User: The target is a quercetin dioxygenase-like cupin family protein from Nocardiopsis aegyptia.

Target sequence: MSARIHFTAPGDGPAMDTVDGVHVEKAGADHTGGAYELFEIDLRPLPPMPPRRTPWAKTFYLLEGEMTVEAEGERFRLTPGAALTLPADVAHTFTAEAPGARLLGFATGDRAGRLFRAIVAALDEHPDREELVPTLLSVARANEVEFV

Starting minibinder sequence: VDEAELEMAIDMFLVIFEYRKENPGLSYREYVDYAEDYVRENFPDFEIEREEDDDGDNRFNFTFRPRRR

The predicted pose of the binder on its target:
Amino acid sequence: MSARIHFTAPGDGPAMDTVDGVHVEKAGADHTGGAYELFEIDLRPLPPMPPRRTPWAKTFYLLEGEMTVEAEGERFRLTPGAALTLPADVAHTFTAEAPGARLLGFATGDRAGRLFRAIVAALDEHPDREELVPTLLSVARANEVEFV
Amino acid sequence: VDEAELEMAIDMFLVIFEYRKENPGLSYREYVDYAEDYVRENFPDFEIEREEDDDGDNRFNFTFRPRRR
């Protein structure tokens, strides 16, 4: 199967609401030969999750609003045009400033998309919060998210 | 971070998300206040620490910490 050019128009792409934000896939791993994924993200100003690390590198490129990323004892405030690259296995957490942030998320490999789809599936399958809470933690761990 | 803290963080995340869906006109401050009340009522072994920036906005929402003994 030969590689093909993939075009995603503004506003198009599969959308995955993972509670912390809506991730729109602008380029999936199947479009890039497994090299990376690109998401346009509307990030909600929710409390940050505990710090966690993943085995993939990611870059946040801020488009609108502001977000704060904490990693390795440093706090990085992203404003439009800023980019922050987190190498694989660097523990981090983040949150958008009110009323929210819009950004591009670049992730190496295909694991970020797998995680987002698994979170969406769990949210759809478990409407009871008592069951959903441990399920989401299990999903994160099954998708190589390590909380620190 | 231990298992109980992780589960509380996830639970709070979902509670705030659902509350916002049901109450779309509320301010960000009102969502934060609701989350604090929820933690106080449902996770008495934890306390909330939150930060505000110099102009009074929450730029780094809040963290949940185990209650000291």

All structures and binding outcomes here are computed predictions, with no experiment behind them.

What does A9S+I10Y+L14F+F17R do to the binder?

Advisor: This mutant is predicted to diminish binding. All four positions lie in the binder's first helix. Ser9 keeps alanine's contacts, Tyr10 reaches further across the target's hydrophobic surface, and Phe14 trades the target's Val133 and Leu136 for Leu123. Arg17 forms a salt bridge with the target's Asp17, but leaves its Val19 and sits near its like-charged Arg44. Crowding or repulsion could be responsible, though no single mutation can be blamed.

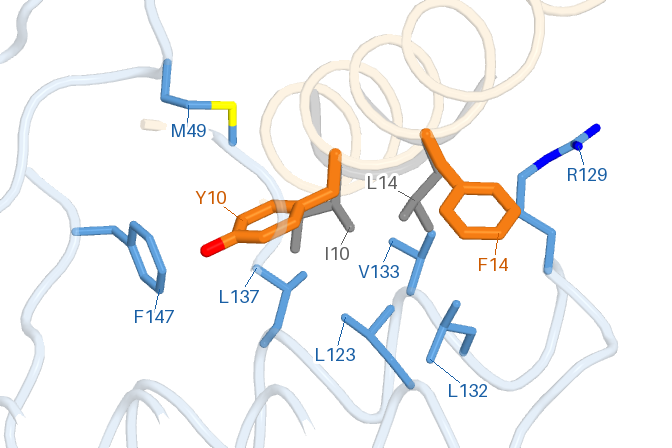
I10Y and L14F near the target's Met49, Leu123, Arg129, Leu132, Val133, Leu137 and Phe147, with old side chains gray, new ones orange and target residues blue. The close-ups each come from a single predicted structure, whose polar contacts are dashed; the text follows the consensus of the predictions, so the two can differ.

User: What about L14K alone?

Advisor: It is predicted to be deleterious, and the binder can no longer be placed reliably. Its Leu14 normally nestles among the target's Arg129, Leu132, Val133 and Leu136. Lysine would bring a positive charge into a greasy site beside an arginine, a likely mismatch.

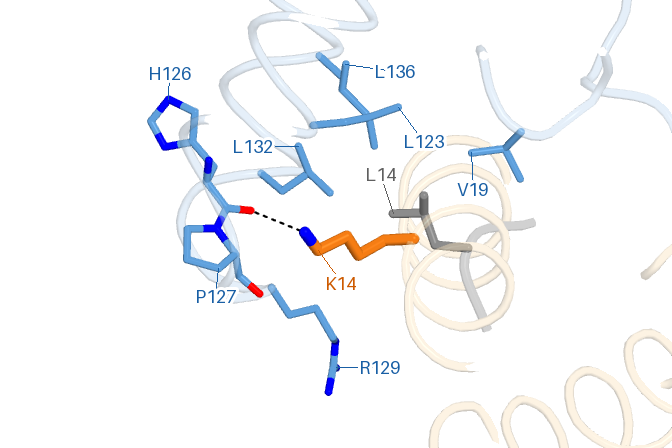
L14K with the target's Val19, Leu123, Arg129, Leu132 and Leu136.

User: How does V1L+E7D+L14I+F17P fare?

Advisor: It is predicted to destabilize the complex severely, leaving no trustworthy docking. All four original side chains touch the target, from its Phe147 at one end of the site to its Val19 and Arg44 at the other. Proline well inside the binder's first helix removes a backbone hydrogen bond and could kink it, but the other mutations may contribute.

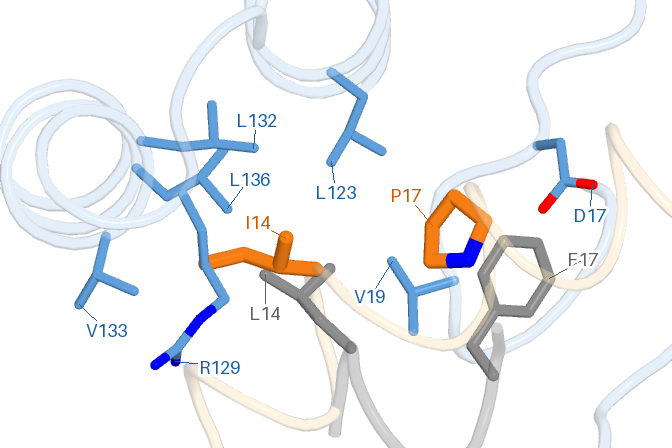
L14I and F17P with the target's Asp17, Val19, Arg129, Leu132, Val133 and Leu136.

User: And L6E+E7D+I10V+D11G?

Advisor: The mutant is predicted to be highly damaging, and its position on the target is uncertain. In the starting binder, Leu6 and Ile10 cover a hydrophobic stretch that includes the target's Leu137, while Asp11 pairs with the target's Arg129. Putting a charge on that stretch, shortening side chains and adding helix-weakening glycine could all play a part.

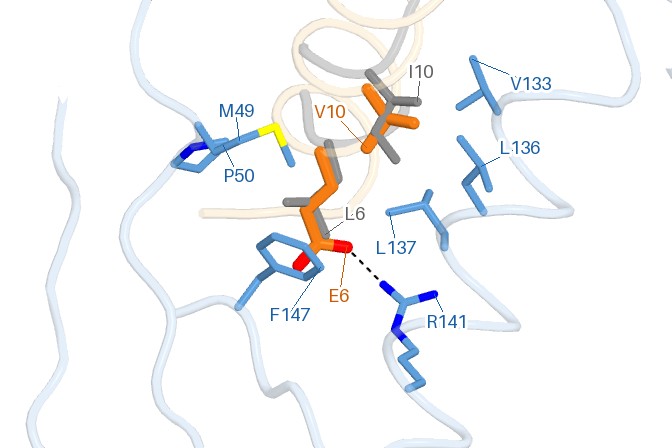
I10V and L6E with the target's Met49, Pro50, Val133, Leu136, Leu137 and Phe147.

User: What happens with I10Y+R20A+Y38W+F60V?

Advisor: Binding is predicted to diminish sharply, with no dependable bound arrangement. Tyrosine adds bulk where the binder's Ile10 meets the target's Val133, Leu136 and Leu137, and tryptophan lacks the hydroxyl with which the binder's Tyr38 can hydrogen-bond to the target's Arg129. Both mutants containing I10Y fall behind, but neither isolates it.

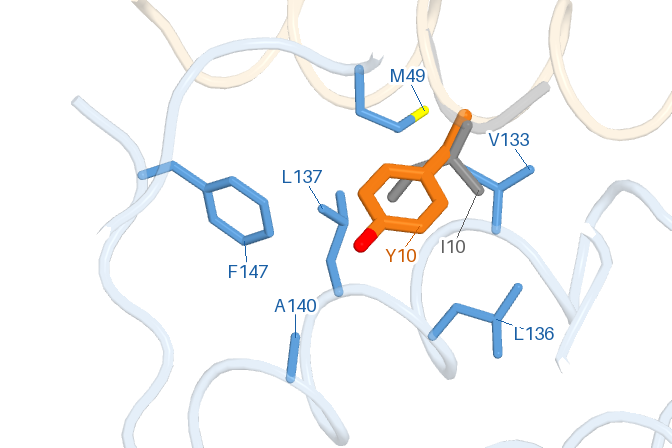
I10Y with the target's Met49, Val133, Leu136, Leu137, Ala140 and Phe147.

User: What is the effect of F60W?

Advisor: It is predicted to be neutral. Phe60, on the binder's second strand, only grazes the target's Pro48, whereas tryptophan spreads over the target's Leu46, Pro47, Pro48 and Thr95. The wider contact brings no clear gain, for reasons the contacts do not reveal.

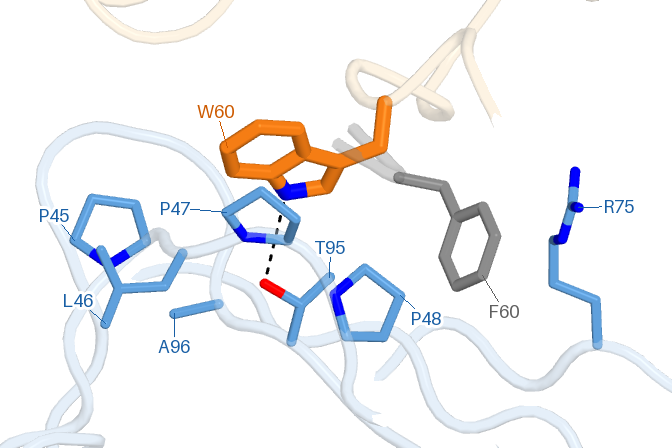
F60W with the target's Leu46, Pro47, Pro48 and Thr95.

User: What does L14H do?

Advisor: This mutation is predicted to be tolerated, with little change either way. The binder's His14 stays against the target's Arg129 and Leu132, gives up Val133 and Leu136, and hydrogen-bonds to the backbone of the target's Pro127. That bond may offset the lost hydrophobic contact, and histidine, unlike lysine, can readily remain uncharged.

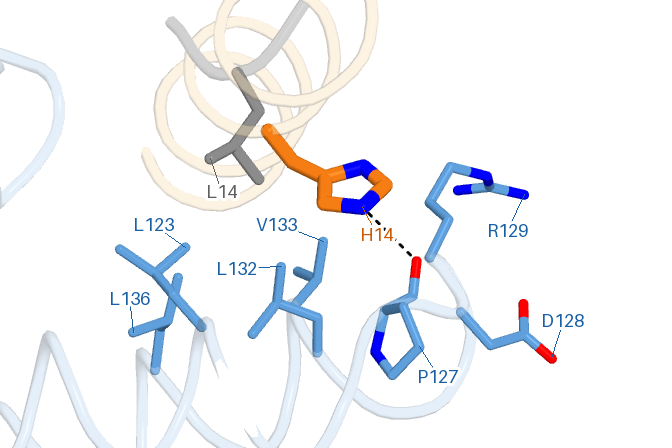
L14H with the target's Pro127, Arg129, Leu132, Val133 and Leu136.

User: How about D11E+Y31F+R40Q+N61D?

Advisor: Together they are predicted to be neutral, so the starting design remains the running best. The binder's Glu11 preserves the salt bridge to the target's Arg129, Phe31 picks up the target's Pro45 and Leu46, and Gln40 makes no lasting contact. The binder's Asp61 pairs with the target's Arg75 but also approaches its Glu97, so attraction and repulsion may cancel.

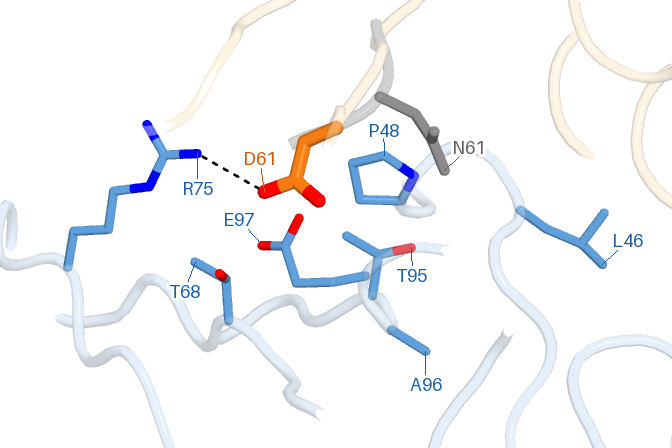
N61D with the target's Pro48, Thr68, Arg75, Thr95 and Glu97.

User: What comes of F13Q?

Advisor: F13Q is predicted to boost binding, and this mutant becomes the running best. Phe13, in the binder's first helix, lies against the target's Val19, Asp20, Leu46, Pro47 and Met49. Glutamine keeps only Leu46 and Met49 as close packing partners, but hydrogen-bonds to the backbone of Pro47. Proline-rich loops tend to leave carbonyls exposed, and satisfying one plausibly matters more here than aromatic bulk. The binder's Leu14 also now reaches the target's Val19.

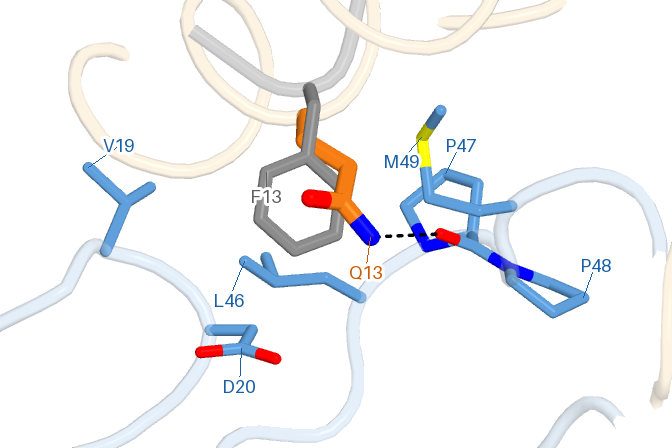
F13Q with the target's Val19, Asp20, Leu46, Pro47 and Met49.

User: With Gln13 in place, what does L14M+V15M+F17W+Y28R give?

Advisor: The combination is predicted to be deleterious. The binder's Met14 loses the target's Leu136, Met15 stays by its Arg129, and Trp17 shifts from its Val19 to its Leu46. In the binder's second helix, Arg28 exchanges contact with the target's Pro45 and Ala98 for a salt bridge to Glu97. The binder's Tyr38 also loses its hydrogen bond, and the new ion pair seems not to repay these losses.

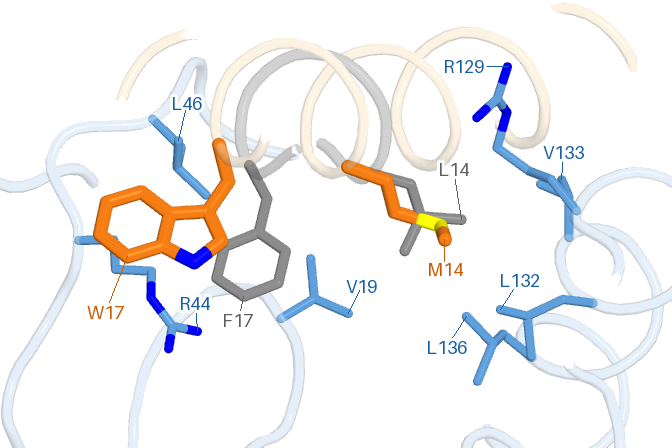
L14M and F17W with the target's Val19, Arg44, Leu46, Arg129, Leu132 and Leu136.

User: And L14A?

Advisor: Alanine is predicted to destabilize the complex. The binder's Leu14 fills the space between the target's Val19, Arg129, Leu132 and Leu136, while a methyl group merely brushes Val19 and Arg129. It probably leaves a gap, without the compensating hydrogen bond that histidine offers.

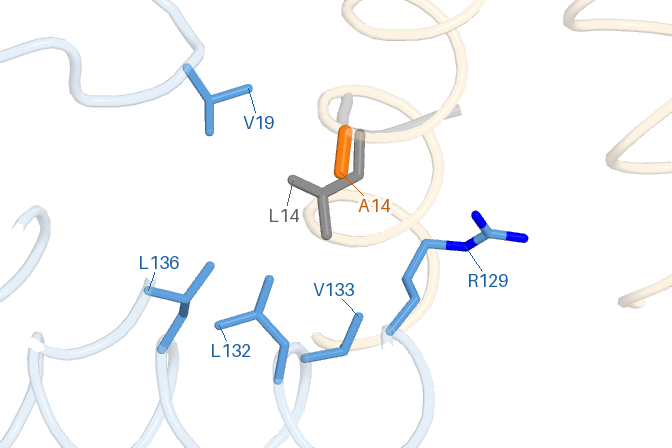
L14A with the target's Val19, Arg129, Leu132, Val133 and Leu136.

User: What is the outcome of V1I+D11E+F17M+S27L?

Advisor: This mutant is predicted to be strongly beneficial, and all four mutations carry forward into the new running best. The binder's Ile1 touches the target's Pro50, Phe147 and Val148, as valine does, and Glu11 retains the bridge to the target's Arg129. The binder's Met17 keeps the target's Val19 but releases Arg44, which the binder's Arg20 now lies against. Leu27 has no persistent target contact, and the binder's unchanged Glu18 gains a salt bridge to the target's Arg129. Flexible methionine may let the helix settle better, but the credit belongs to the set.

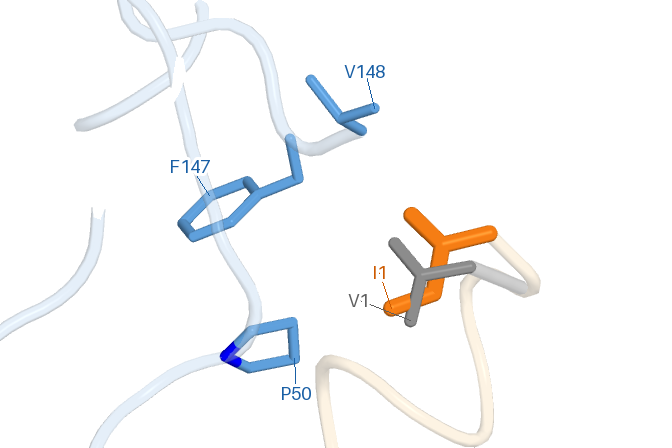
V1I with the target's Pro50, Phe147 and Val148.

User: How does V39M compare with that running best?

Advisor: It is predicted to be neutral. Neither valine nor methionine at this position in the binder's second helix engages the target. The binder's Asp53 and Asp57 gain salt bridges to the target's Arg75 and Arg77, respectively, without a clear net benefit.

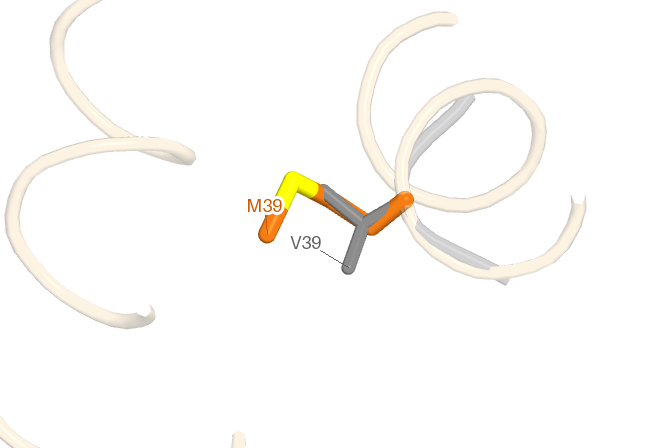
V39M, with no target residue close enough to be drawn.

User: What about Q13D?

Advisor: Binding is predicted to diminish. The binder's Asp13 still touches the target's Leu46, but loses Met49 and the hydrogen bond to the Pro47 backbone. Aspartate is shorter, negatively charged and unable to donate to a carbonyl. Along with the phenylalanine result, this suggests the site prefers a neutral donor with enough reach.

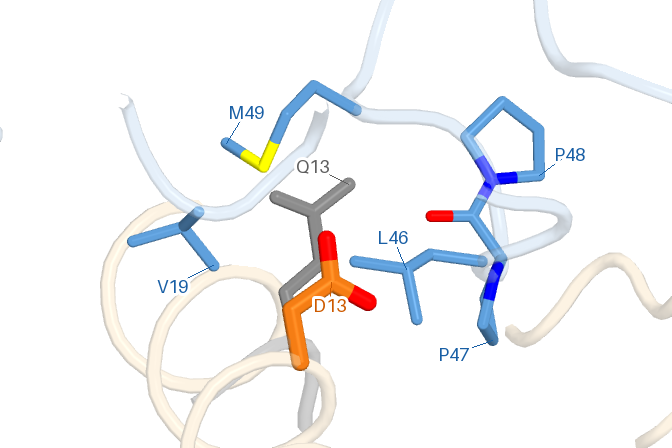
Q13D with the target's Val19, Leu46, Pro47, Pro48 and Met49.

User: What does Y28E do?

Advisor: It is predicted to be damaging. In the running best, the binder's Tyr28 rests against the target's Pro45, Leu46, Pro47 and Ala98 and hydrogen-bonds to the Leu46 backbone. Glutamate retains only Pro45 and Ala98. A ring suits proline surfaces and a hydroxyl can bond to the backbone, so losing both probably explains the drop.

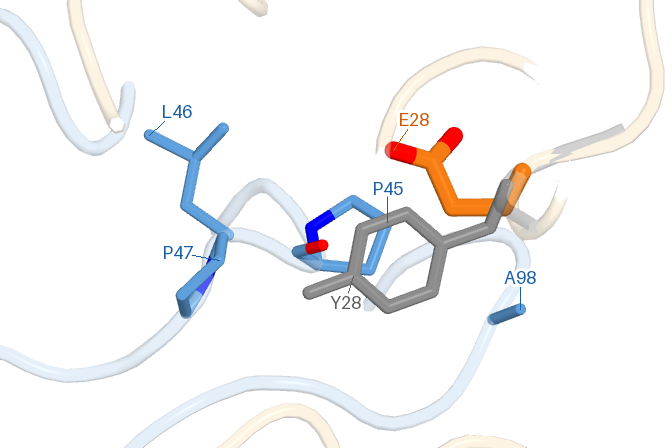
Y28E with the target's Pro45, Leu46, Pro47 and Ala98.

User: And I10P?

Advisor: The mutation is predicted to be tolerated, leaving the running best unchanged. Proline keeps the target's Met49 and Val133 but loses Leu136 and Leu137, while the binder's Glu7 picks up the target's Leu137. The contacts do not really explain why a smaller, helix-straining residue costs so little here.

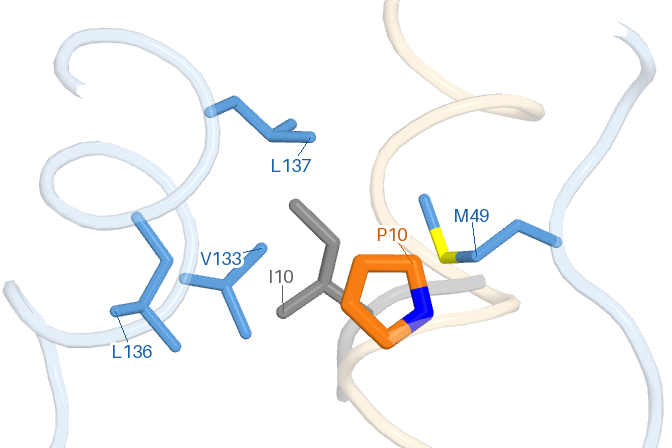
I10P with the target's Met49, Val133, Leu136 and Leu137.

User: What happens with the reversion I1V?

Advisor: Its effect is predicted to be neutral. Valine at the binder's tip still meets the target's Pro50 and Val148, though it loses Phe147. Isoleucine's extra carbon therefore seems unlikely to account for the large gain from V1I+D11E+F17M+S27L.

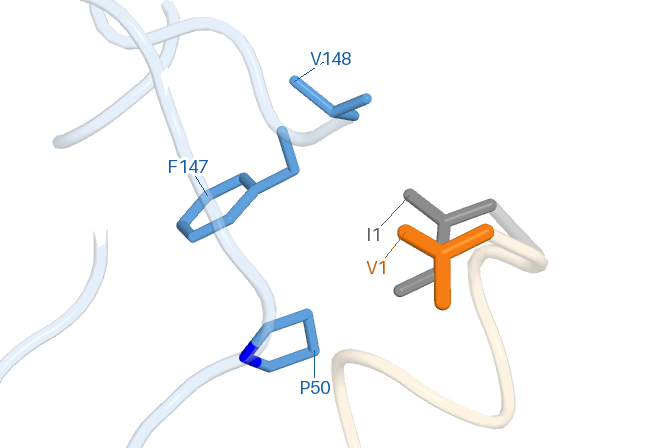
I1V with the target's Pro50, Phe147 and Val148.

User: How does R20H fare?

Advisor: R20H is predicted to destabilize the complex greatly. Arg20, in the binder's first helix, lies along the target's Arg44 and hydrogen-bonds to the backbone of its Pro45. Histidine touches both but loses that bond, and the binder's Tyr28 loses its own bond to the target's Leu46. Arginine's long reach appears to secure this loop, outweighing any repulsion between the two arginines.

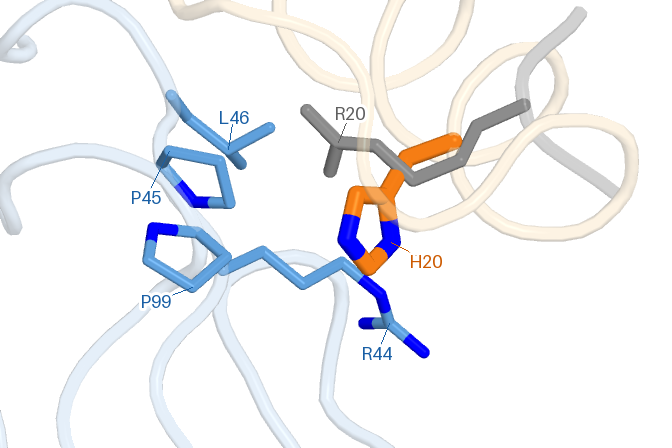
R20H with the target's Arg44, Pro45, Leu46 and Pro99.

User: What about E11N?

Advisor: Asparagine is predicted to be tolerated, with no clear gain or loss. The binder's Glu11 forms a salt bridge with the target's Arg129 and leans on its Val133, whereas Asn11 only skims them. The bridge appears dispensable, perhaps because the binder's Glu18 also pairs with that arginine.

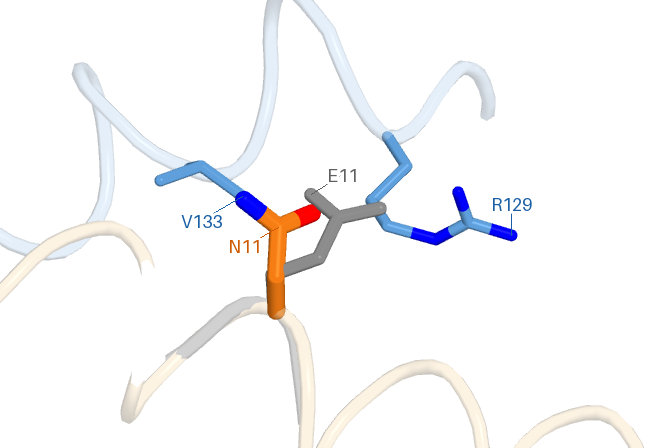
E11N with the target's Arg129 and Val133.

User: Which design is best overall, and what does this target want from a binder?

Advisor: The best carries V1I+D11E+F13Q+F17M+S27L. It is predicted to bind far better than the start, with a confidently modelled interface.

Final sequence: IDEAELEMAIEMQLVIMEYRKENPGLLYREYVDYAEDYVRENFPDFEIEREEDDDGDNRFNFTFRPRRR

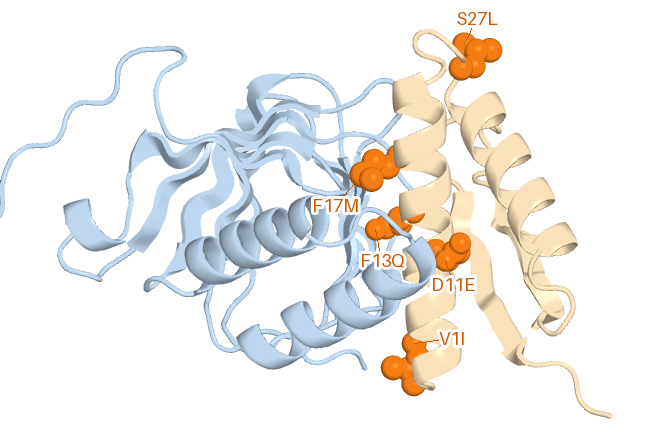
The whole final complex, with the target pale blue, the binder pale orange and side chains that differ from the start as orange spheres.

The predictions favor hydrogen bonds to the backbone of the target's proline-rich loop: binder Gln13 to Pro47, binder Arg20 to Pro45 and binder Tyr28 to Leu46. Each single mutation that removes one is predicted to diminish binding, so long side chains able to donate a hydrogen bond are preferred there.

They also favor a hydrophobic face on the binder's first helix. Leu14 fills the site by the target's Val19, Leu132 and Leu136, where histidine is also tolerated. The binder's Leu6 and Ile10 cover the surface around the target's Leu137, although position 10 accepts proline, and either valine or isoleucine serves at position 1. Met17 and Leu27 belong to the most beneficial set, with their separate contributions unresolved. Acidic binder residues complement the target's Arg129, but the charge at position 11 appears optional.

The predictions disfavor aspartate or phenylalanine at binder position 13, lysine or alanine at 14, histidine at 20 and glutamate at 28. Extra contact or salt bridges from the binder's strands bring no clear predicted gain.